Mutating a nanobody against a propanediol utilization protein

The target is the propanediol utilization protein for diol dehydratase reactivation from Enterobacterales, or possibly one domain of it.

Target sequence: MNFTQDAPAIVISLTSPTPEAVWHQVLLGIEEEGIPWQWQQDDDSDAILRAWQAATRSPLLVGLACSADEVIVHFRHLPPASPLFRQPLAQDEDQLRRLGNNAARLVKGLPFK

Starting nanobody, numbered sequentially along the chain: QLQLVESGGGLVQAGGSMRLSCAASGTIDVKIMGWHRQAPGKQRELVARIYSGSTYYDDSVKGRFTISRDNTKNTVYLQMNSLKVEDTAVYYCAAIGTPTGPGELPKQYWGQGTQVTVSS

All structures and outcomes here are computer predictions, and none has been confirmed by experiment.

Should M33V and L105E be avoided, starting from a nanobody that cannot be reliably placed on the target? No, together they greatly boost predicted binding, and this candidate becomes the parent, the design on which further mutations are made. Val33 in CDR1 makes no consistent contact and Glu105 in CDR3 only grazes target Gln87, so their contacts do not explain the gain.

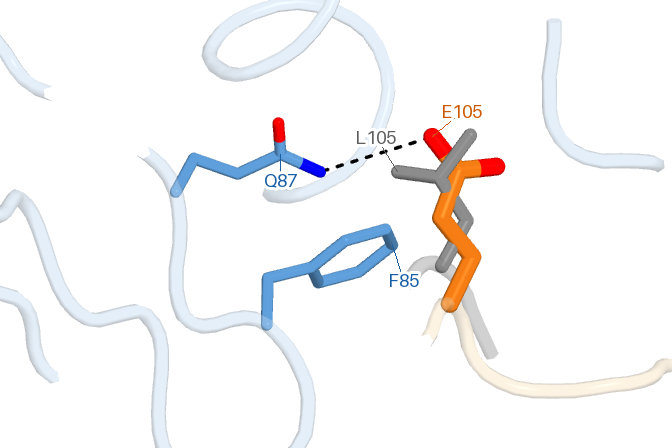
L105E near target Phe85 and Gln87, with the old side chain in gray, the new one in orange and target residues in blue. Dashes in these pictures mark polar contacts in a single prediction; a bond that most other predictions lack is treated as absent in the text.

How do S54T and Q108E affect the bound state, given that Ser54 in CDR2 hydrogen-bonds to target His77, while Gln108 in CDR3 rests against target Pro111 and Phe112 and bonds to the latter's backbone? The modelled complex is strongly destabilised, so the parent stays. The nanobody sits differently, with Thr54 meeting target Gln87 and Gln95, and Glu108 hydrogen-bonding to target Ser82.

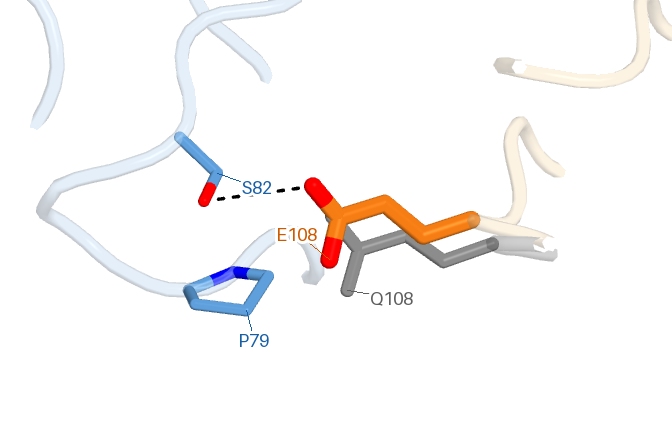
Q108E with target Pro79 and Ser82, the parent overlaid on the new pose.

Is binding preserved, improved or reduced by Y56T, which replaces a CDR2 tyrosine with no lasting target contact? Predicted binding improves, and this candidate becomes the parent. Thr56 brushes target Leu61 and His77. A smaller side chain may fit this edge better, though such light contact is a thin explanation.

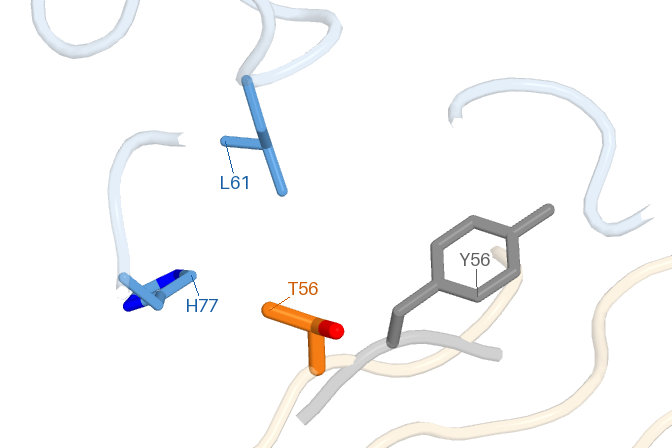
Y56T beside target Leu61 and His77.

Do Y51T and Q108F make a better binder, when Tyr51 in CDR2 lies against target Phe75 and His77, and Gln108 holds target Pro111 and Phe112? No, a much worse one is predicted. Thr51 reaches only His77, and Phe108 lies along target Gly109, Leu110 and Pro111 without the backbone hydrogen bond. Either the lost aromatic packing or the lost bond could be responsible.

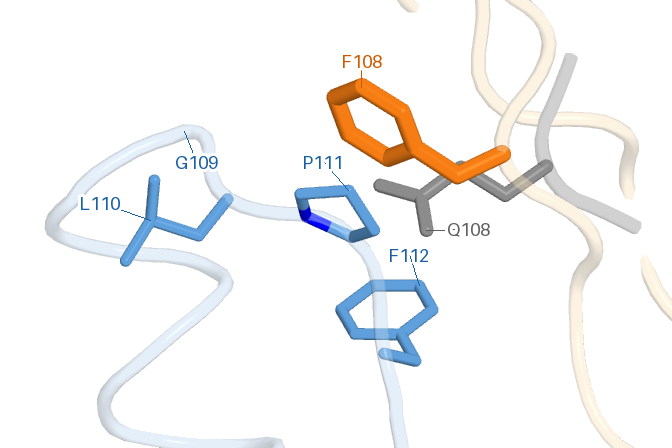
Q108F against target Gly109, Leu110, Pro111 and Phe112.

Would the nanobody lose grip with Q108E alone, changing the glutamine that bonds to the backbone of target Phe112? Yes, its predicted grip loosens sharply, and no reliable binding arrangement emerges. Glutamate has nearly the same shape, but it adds a negative charge and lacks the amide's hydrogen-bond donor, which probably suits this end of the target poorly.

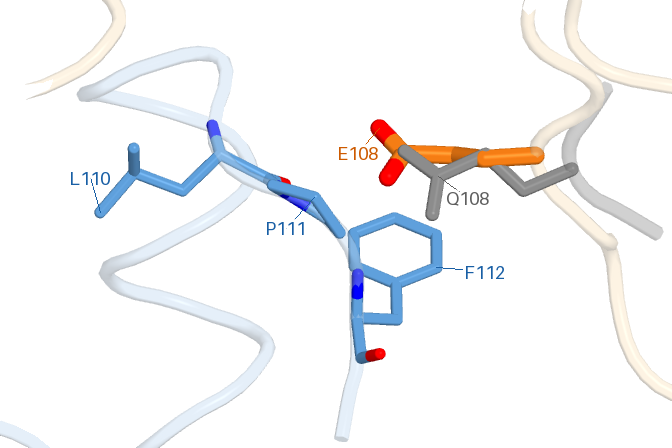
Q108E overlaid on the parent's pose, with target Leu110, Pro111 and Phe112.

Would swapping the parent for a candidate with P99V and Q108E improve the hit, changing both that glutamine and a CDR3 proline that touches target Leu84? No, the move is predicted to be lateral, and the parent stays. Val99 spans target Pro83 through Arg86 and forms a main-chain hydrogen bond with Pro83, while Glu108 retains the glutamine's contacts. Unlike proline, valine has a backbone NH to donate, which may help offset the glutamate's cost.

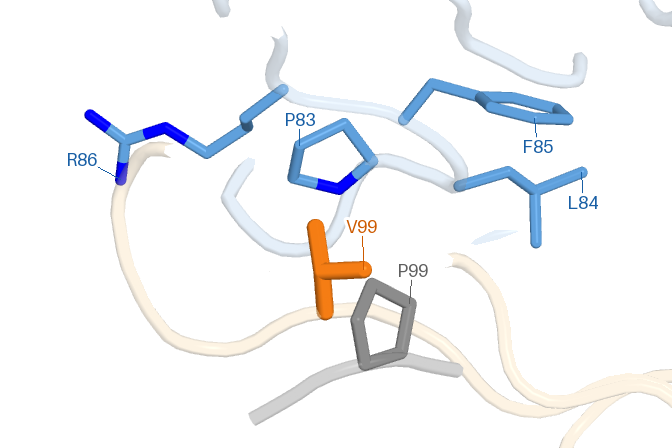
P99V alongside target Pro83, Leu84, Phe85 and Arg86.

Should G103A be avoided, given that this CDR3 glycine's backbone hydrogen-bonds to target Arg86 and Gln87? Yes, predicted binding drops. Ala103 keeps the Arg86 bond and touches target Pro88, but loses the Gln87 bond. Even a methyl group may restrict a loop shape that glycine adopts easily.

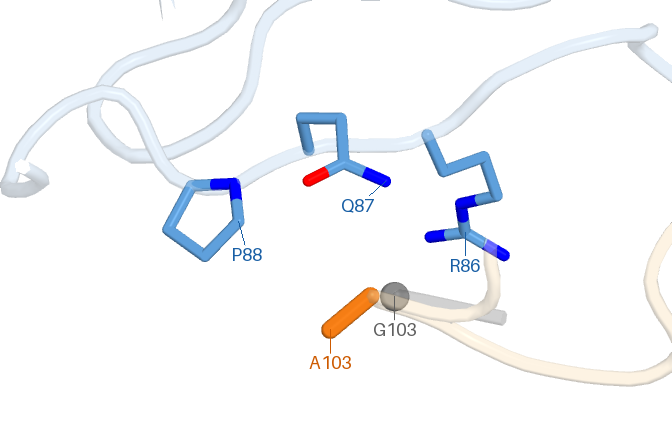
G103A near target Arg86, Gln87 and Pro88.

What happens to the bound state with Y51R and G103A, which replace the ring lying on target Phe75 and His77 and the glycine bonded to target Arg86 and Gln87? It is heavily destabilised in the prediction, which finds no convincing placement. G103A alone costs less, suggesting that a flexible, charged arginine is a poor substitute for the aromatic ring.

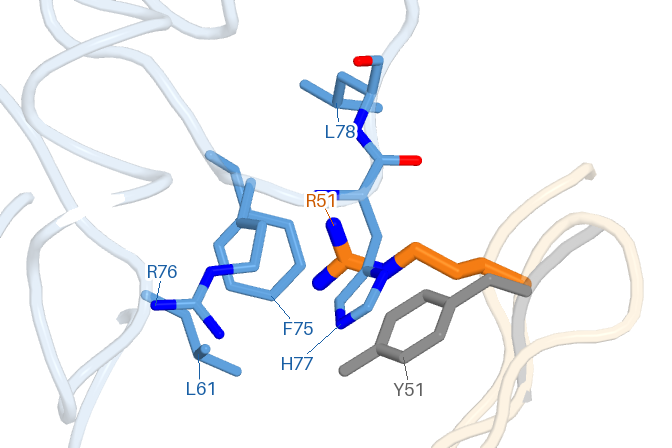
Y51R overlaid on the parent's pose, near target Leu61, Phe75, His77 and Leu78.

Is binding preserved, improved or reduced after E105Y and Q108E, where the parent's Glu105 forms a salt bridge with target Arg98 and its Gln108 holds target Pro111 and Phe112? Predicted binding is greatly reduced, with no dependable pose. Tyrosine cannot form the salt bridge, but Q108E alone does similar harm, so the effect of E105Y is unclear.

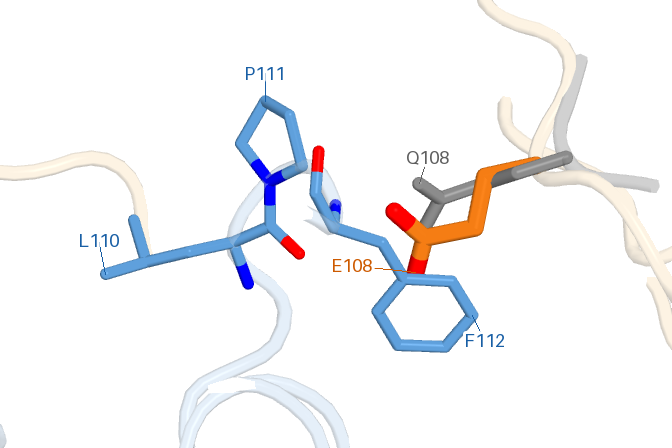
Q108E in this candidate, overlaid on the parent's pose beside target Leu110, Pro111 and Phe112.

Does G101E, at a CDR3 glycine with no regular target contact, make a better binder? No, it is predicted to be about the same, and the parent is kept. Glu101 also stays clear of the target, which probably explains the tolerance.

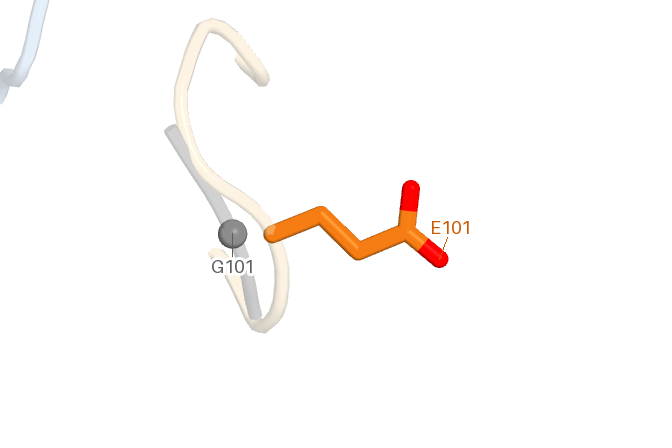
G101E, with no target residue close enough to be drawn.

Would the nanobody lose grip with S54T and G103D, at the serine bonded to target His77 and the glycine bonded to target Arg86 and Gln87? Yes, its modelled grip loosens greatly. Thr54 touches His77 without the hydrogen bond, and Asp103 loses steady contact. Binder Ile32 and Thr98 also let go of target Leu78, suggesting a wider disturbance that cannot be assigned to one mutation.

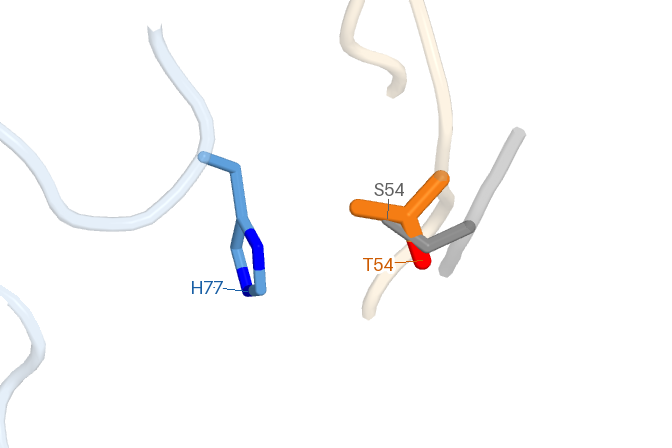
S54T beside target His77.

Would adopting Q108V improve the hit, replacing the glutamine that lies on target Pro111 and bonds to Phe112? No, it is a large predicted setback. The nanobody takes another pose, with Val108 against target Phe75, His77 and Leu78. A short, nonpolar side chain probably cannot anchor the original arrangement.

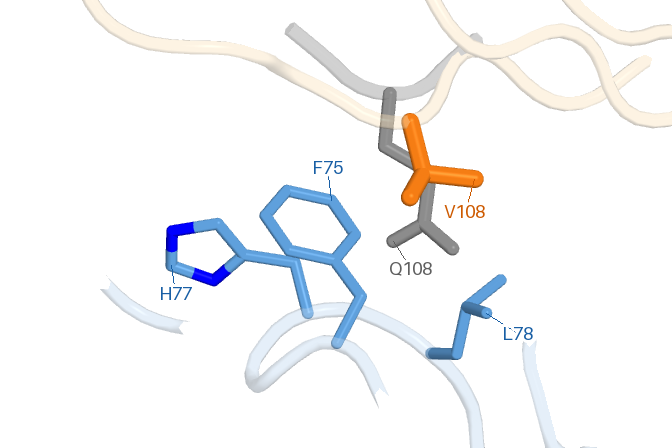
Q108V with target Phe75, His77 and Leu78, the parent overlaid on the new pose.

Should T56Y with P99V be avoided, when Thr56 skims target Leu61 and His77, and Pro99 meets target Leu84? Not necessarily; the pair is predicted to be neutral, and the parent stays. Val99 again bonds to target Pro83, while Tyr56 makes no stable contact and binder Ser54 loses its bond to His77. A gain from valine may cancel the cost of undoing Y56T.

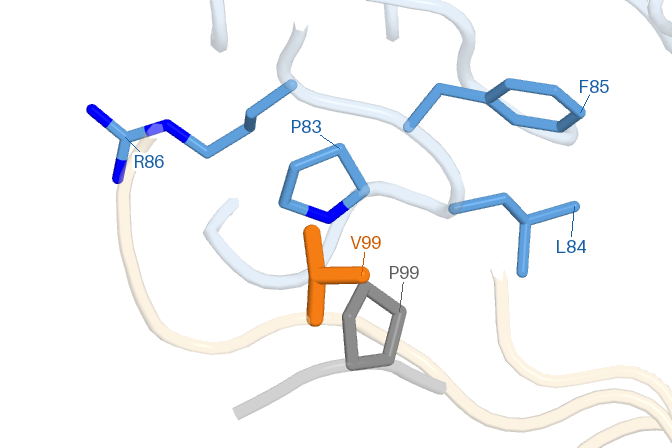
P99V in this candidate, with target Pro83 through Arg86.

How do P99V and G101E affect the bound state, replacing the proline on target Leu84 and a glycine that lacks a partner? The modelled complex is stabilised, and this candidate becomes the parent. Val99 bonds to the backbone of target Pro83 and lies along Pro83 through Arg86, while Glu101 only grazes Arg86. Binder Ile32 and Ile96 gain contact with target Leu84, although the Glu105 salt bridge is lost. Since G101E alone is neutral, valine is the likelier source of the gain.

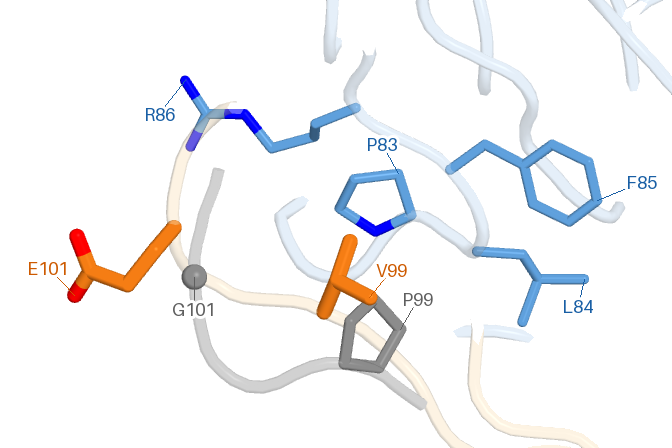
P99V and G101E beside target Pro83, Leu84, Phe85 and Arg86.

Is binding preserved, improved or reduced by T98Y and G103N, where Thr98 in CDR3 nestles against target Leu78, Ser82 and Pro83, and Gly103 pairs with the backbone of target Arg86? Computed binding falls steeply. Tyr98 keeps only Ser82, Asn103 touches target Pro88 without the backbone bond, and binder Val99 loses packing against Pro83 and Leu84. Either larger side chain may unseat the loop.

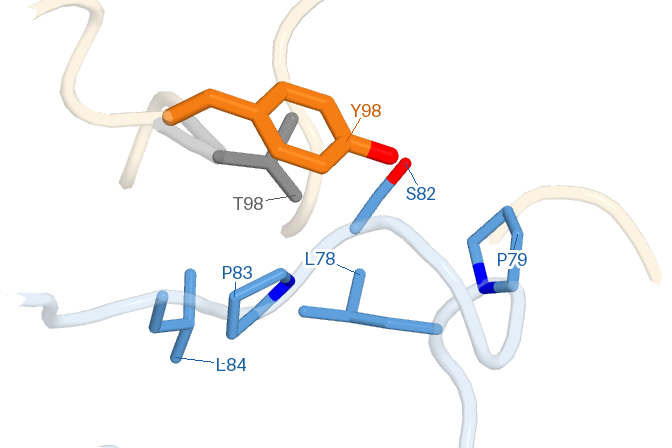
T98Y among target Leu78, Pro79, Ser82, Pro83 and Leu84.

Do S54G and V99I make a better binder, given that Ser54 bonds to target His77 and Val99 runs along target Pro83 through Arg86? No, a worse one is predicted. Gly54 loses contact, and Ile99 still touches Leu84 through Arg86 but gives up Pro83. Each position loses a hydrogen bond, and either loss could matter.

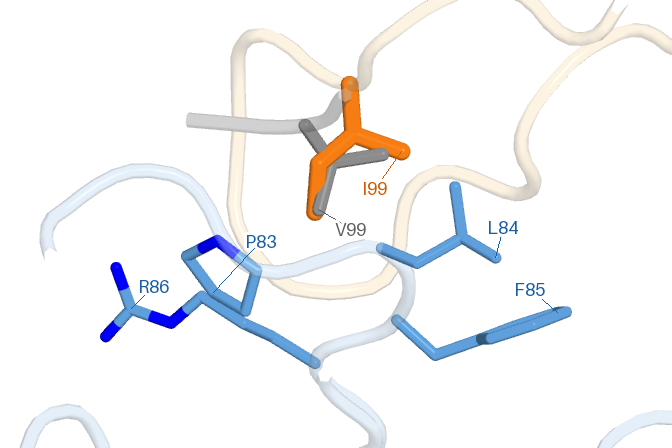
V99I alongside target Pro83, Leu84, Phe85 and Arg86.

The best design overall carries M33V, Y56T, P99V, G101E and L105E. It has a confidently modelled interface and is predicted to bind far better than the start.

Final sequence: QLQLVESGGGLVQAGGSMRLSCAASGTIDVKIVGWHRQAPGKQRELVARIYSGSTTYDDSVKGRFTISRDNTKNTVYLQMNSLKVEDTAVYYCAAIGTVTEPGEEPKQYWGQGTQVTVSS

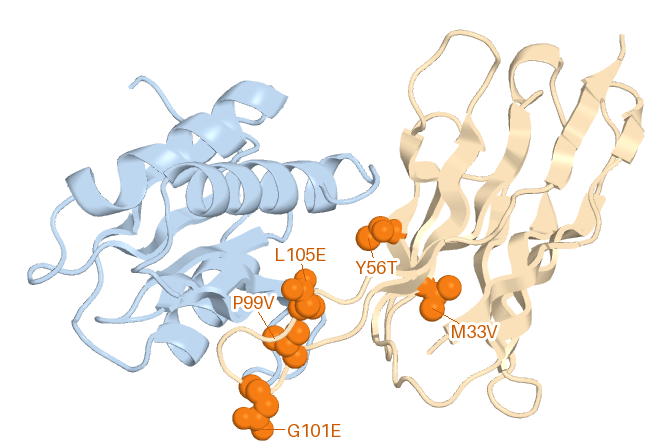
The whole final complex, with the target pale blue, the binder pale orange and side chains that differ from the start as orange spheres.

What does this target want from a binder? The predictions favor a CDR3 that follows target Pro83 through Gln87 with backbone hydrogen bonds. On the binder, that means valine at 99 for packing and a free backbone NH, glycine at 103, and probably a compact threonine at 98. They also favor a neutral glutamine at 108, resting on target Pro111 and Phe112 and bonding to the backbones of Leu110 and Phe112.

In CDR2, they favor aromatic Tyr51 against target Phe75 and His77, small polar Ser54 bonded to His77, and threonine over tyrosine at 56. Binder Ile32 and Ile96 add hydrophobic contact around target Leu84. Binder Val33 and Glu105 are favored as a pair, for unclear reasons, while position 101 accepts glycine or glutamate.

The predictions argue against adding a side chain at binder position 103 or replacing Gln108, although glutamate there is tolerated alongside Val99. Mutations at 51, 54 and 98 also look unfavorable, but they appear only in pairs, so their individual costs remain uncertain.